Scientist: What kind of surface does this 79-residue minibinder cover on bacterial 2,3,4,5-tetrahydropyridine-2,6-dicarboxylate N-acetyltransferase?

The target sequence is: MLVKTVNGKMPLIPEDCYVAENATIVGDVIFGKECSVWFNAVVRGDVHSIRIGNKVNIQDGAVIHCTYLKHPTEIGNNVSIGHKAIVHGCTIKDNVLIGMGAIVMDGCVVESNSIVAAGSVVTQNTVVESGTIYAGIPAKKVKDMNQSDFAGEIERISNNYVMYSSWFKE

The starting binder is: GVDEARLEELLRRAESGEDSERTFFQFLNWLVINSDALTDQQMLEIFKEYVALAPEFSDYLPGFEEAARNGNVIVFLAQ

Colleague: It is a largely nonpolar patch of loops and strands, including M100, G101, A117, A118, A135 and G136, with charges at K84, K143 and, on a helix, E153. The binder covers it mainly with helices 2 and 5. All the structures and binding outcomes here are computed predictions rather than measurements.

Scientist: The first candidate combines I33L in helix 2 with Y60R in helix 4. How does it fare?

Colleague: The modelled interface improves. I33 only grazes the target's A135 and G136, whereas leucine packs against both, and arginine keeps tyrosine's contact with target M100. Elsewhere, binder I74 gains target I133, and binder A78 forms a backbone hydrogen bond with M100. Neither substitution can be credited alone, and both carry forward in the best design so far.

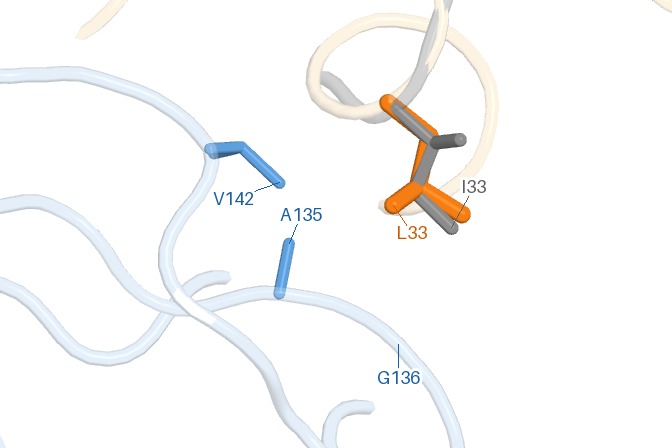
I33L is shown with the old side chain gray, the new one orange, and target A135, G136 and V142 blue. The close-ups each come from a single predicted structure, whose polar contacts are dashed; only those that persist from model to model count as bonds in the text.

Scientist: What about Q79E, at the binder's C-terminus?

Colleague: It is predicted to bind more weakly. Both side chains rest against target I157, so the contacts don't explain the difference, though a negative charge may be unwelcome beside that nonpolar residue. Q79 stays.

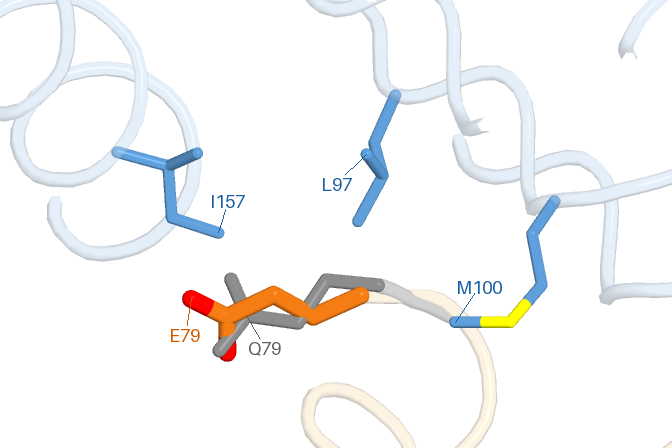
Q79E appears beside target L97, M100 and I157.

Scientist: What does L33F do?

Colleague: The modelled interface deteriorates sharply. Leucine fits against target A135 and G136, but with phenylalanine the binder cannot be placed reliably. A rigid ring may fit poorly so near the target's backbone, and leucine is kept.

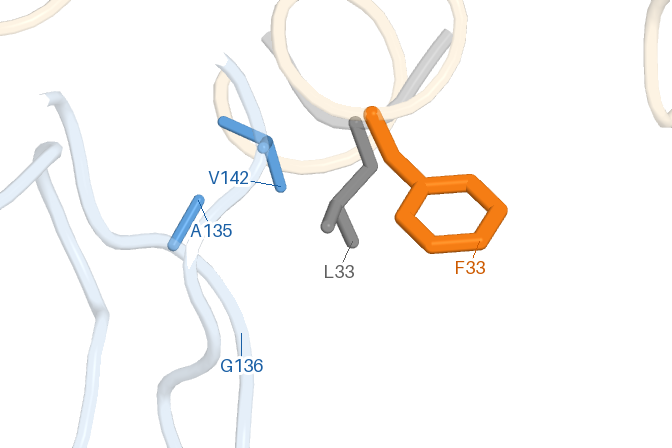
L33F is shown with target A135, G136 and V142.

Scientist: And I74L, in helix 5?

Colleague: This candidate is predicted to bind more tightly and becomes the best design so far. Leucine touches the same target residues as isoleucine, I133 and K143. Moving the branch farther from the backbone may give a more comfortable fit, but that is an inference.

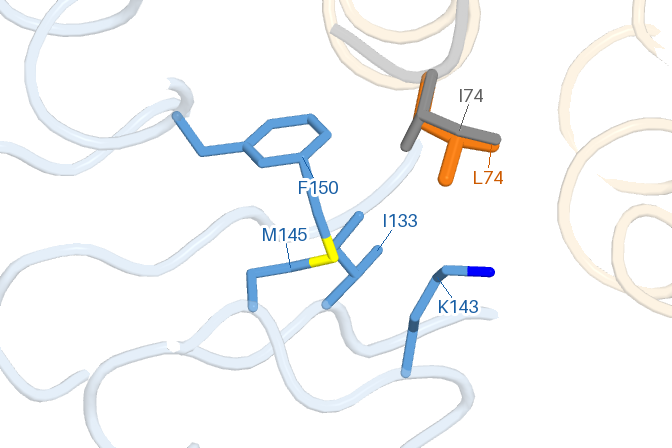
I74L sits among target I133, K143, M145 and F150.

Scientist: How does R60M compare with that design?

Colleague: Predicted binding is much weaker. Arginine lies against target M100, as the starting tyrosine does, while methionine makes no lasting contact with the target. Being hydrophobic is apparently not enough to hold that contact, so R60 remains.

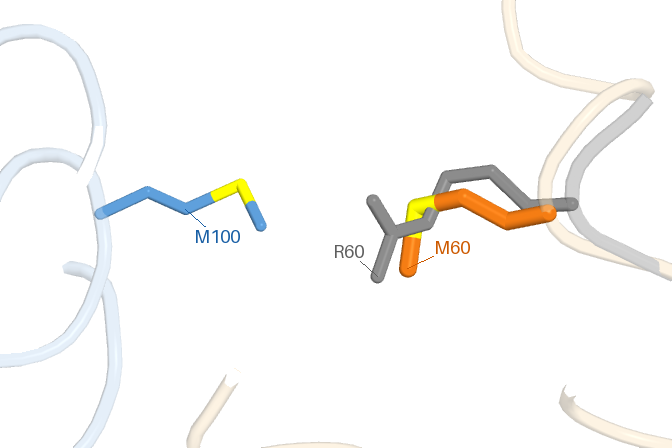
R60M is shown near target M100.

Scientist: What happens with V75F in helix 5?

Colleague: The modelled interface deteriorates markedly. Phenylalanine keeps valine's contacts with target I115, F150 and E153 and adds I157. However, binder A78 trades target L97 for A117, and its backbone hydrogen bond moves from target M100 to A118, while binder Q79 picks up L97. The ring seems to push the helix's end into a less favorable position. Valine stays.

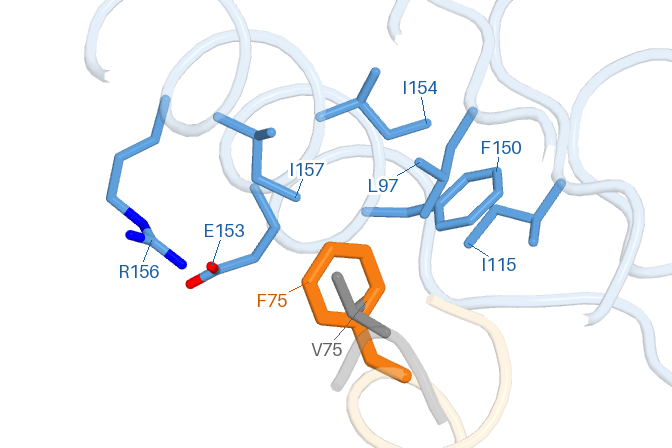
V75F appears with target neighbors including I115, F150, E153 and I157.

Scientist: And F25R, in helix 2?

Colleague: It is predicted to bind far more weakly. Phenylalanine covers target M100 and G101, and with arginine no dependable binding arrangement emerges. A methionine and an exposed glycine backbone plausibly suit a flat nonpolar ring better than a charged group. F25 is retained.

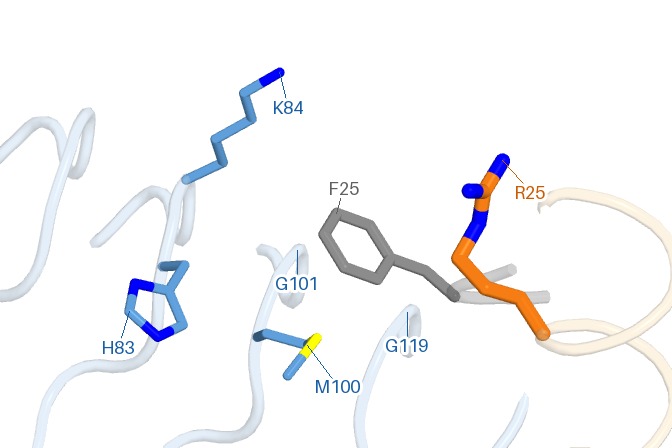
F25R is shown with target H83, K84, M100, G101 and G119.

Scientist: Suppose N29Y in helix 2 comes together with A78W in helix 5?

Colleague: The modelled interface deteriorates severely, and the binder's position becomes uncertain. In the best design so far, N29 hydrogen-bonds to target S120 and the backbone of A118 and G136, while A78 touches target L97 and bonds to the M100 backbone. Large rings could disrupt either close fit, but the blame can't be divided. Neither is kept.

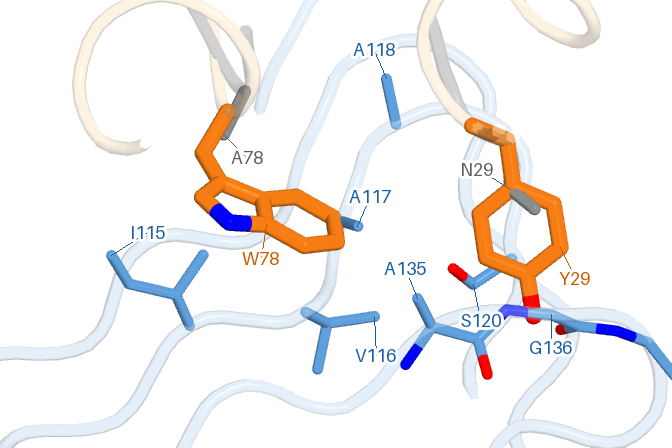
N29Y and A78W appear with target residues including I115, A118, S120 and G136.

Scientist: What comes of A68V in helix 4?

Colleague: The modelled interface improves, making this the best design so far. Neither alanine nor valine has a consistent target contact here, so the contacts offer no explanation. Valine might alter packing within the binder.

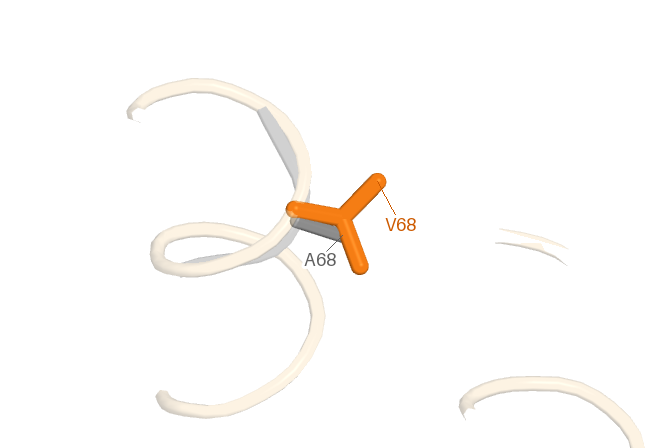
A68V is shown with no target residue close enough to draw.

Scientist: How about N72A, in the loop before helix 5?

Colleague: That candidate is predicted to bind much more weakly. Asparagine hydrogen-bonds to target E153, whereas alanine has no side-chain donor and only brushes it. Losing that bond is the likely cost, and N72 stays.

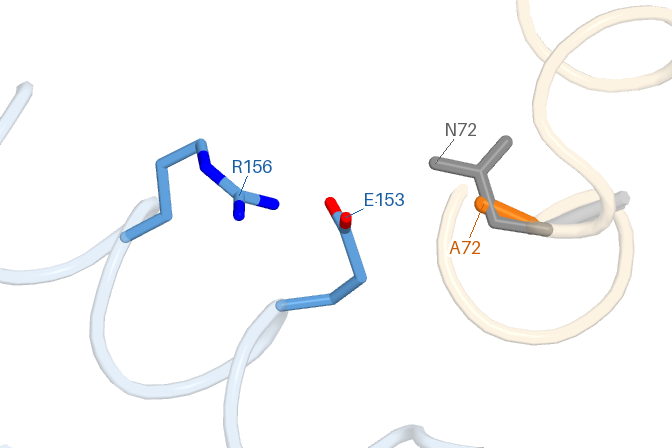
N72A appears beside target E153 and R156.

Scientist: What is the effect of S35Y in helix 2?

Colleague: The modelled interface deteriorates greatly. Serine and tyrosine both make only glancing contact with target K143, which leaves the size of the loss unexplained. Serine is kept.

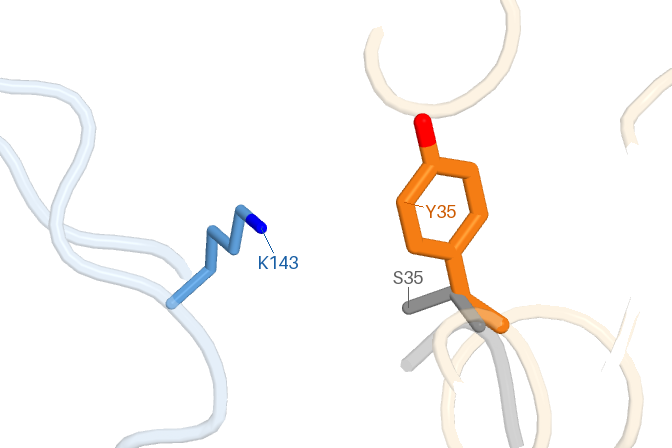
S35Y is shown near target K143.

Scientist: And D36W, one position along?

Colleague: Far weaker binding is predicted. Aspartate forms a salt bridge with target K143, and the tryptophan candidate has no trustworthy placement. Lost charge, added bulk or both could be responsible. D36 remains.

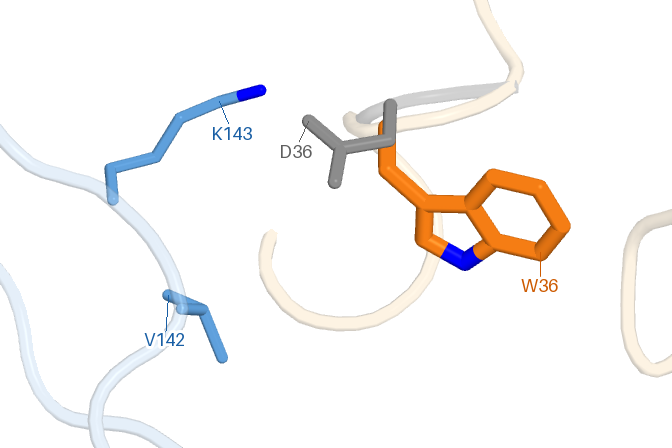
D36W appears with target V142 and K143.

Scientist: Where does L77G, in helix 5, leave things?

Colleague: The modelled interface deteriorates substantially. Leucine only skims target A118, and glycine skims Q59 and M100. Yet binder N29 loses its hydrogen bond to target G136 while gaining contact with G119, and binder A78 loses its bond to M100. Glycine may loosen the helix or remove internal packing that aligns these groups, so leucine stays.

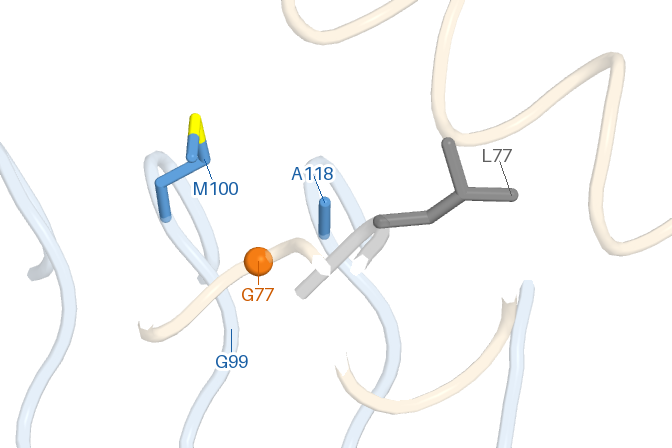
L77G is shown with target G99, M100 and A118.

Scientist: How does L33Y fare?

Colleague: It is predicted to bind more weakly, and L33 is retained. Tyrosine keeps leucine's contacts with target A135 and G136 and also reaches V142. Together with L33F, this suggests that aromatic rings suit the site less well than leucine, though the contacts don't say why tyrosine costs less than phenylalanine.

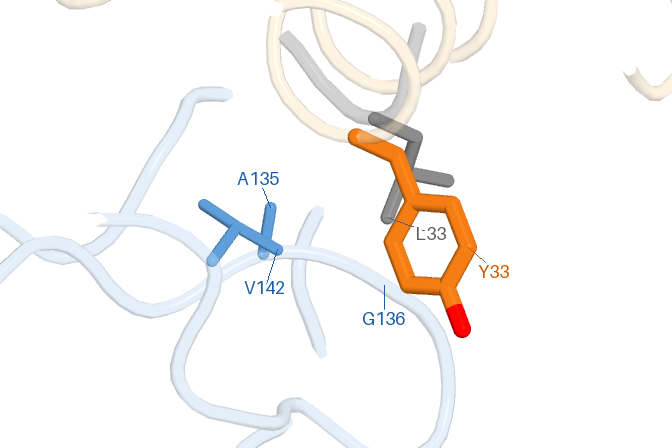
L33Y appears beside target A135, G136 and V142.

Scientist: What about V32R in helix 2, paired with Q79D?

Colleague: The modelled interface deteriorates steeply, with no convincing bound arrangement. V32 nestles against target A117 and A135, where a long, charged arginine probably fits badly. Q79D puts a negative charge where glutamine meets target I157, as Q79E does. Either could contribute, and neither carries forward.

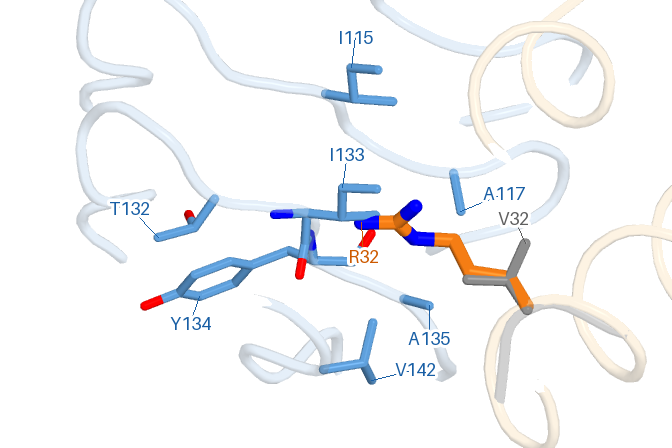
V32R is shown with target residues including I115, A117, I133 and A135.

Scientist: Which design ranks highest overall?

Colleague: The one carrying I33L, Y60R, A68V and I74L. It is predicted to bind far more tightly than the start, and its interface is modelled with confidence.

Its sequence is: GVDEARLEELLRRAESGEDSERTFFQFLNWLVLNSDALTDQQMLEIFKEYVALAPEFSDRLPGFEEAVRNGNVLVFLAQ

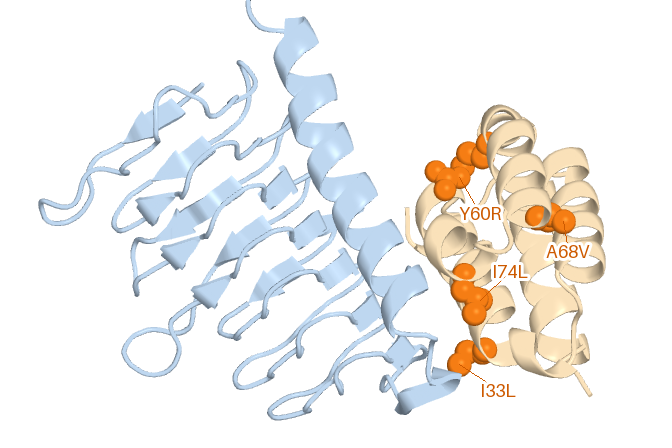
The whole final complex has the target pale blue, the binder pale orange, and side chains differing from the start as orange spheres.

Scientist: So what does this target want from a binder?

Colleague: The predictions favor closely fitted nonpolar side chains. From binder helix 2, F25 covers target M100 and G101, L28 meets A118, V32 meets A117 and A135, and L33 meets A135 and G136. From helix 5, L74 lies against target I133 and K143, and compact V75 against I115, F150 and E153, with small A78 bonding to the M100 backbone.

They also favor keeping the binder's polar links: N29 to the target's loop backbone and S120, N72 to E153, and acidic D36 to K143. Binder E21 pairs with target K84, although no candidate tests it or L28. In the binder, arginine is preferred to methionine at 60, and S35, V68 and L77 are worth keeping despite little direct contact. The predictions argue against aromatic rings at 33, 35, 36 and 75, arginine at 25, a negative charge at 79 and glycine at 77, even where a substitution touches more of the target.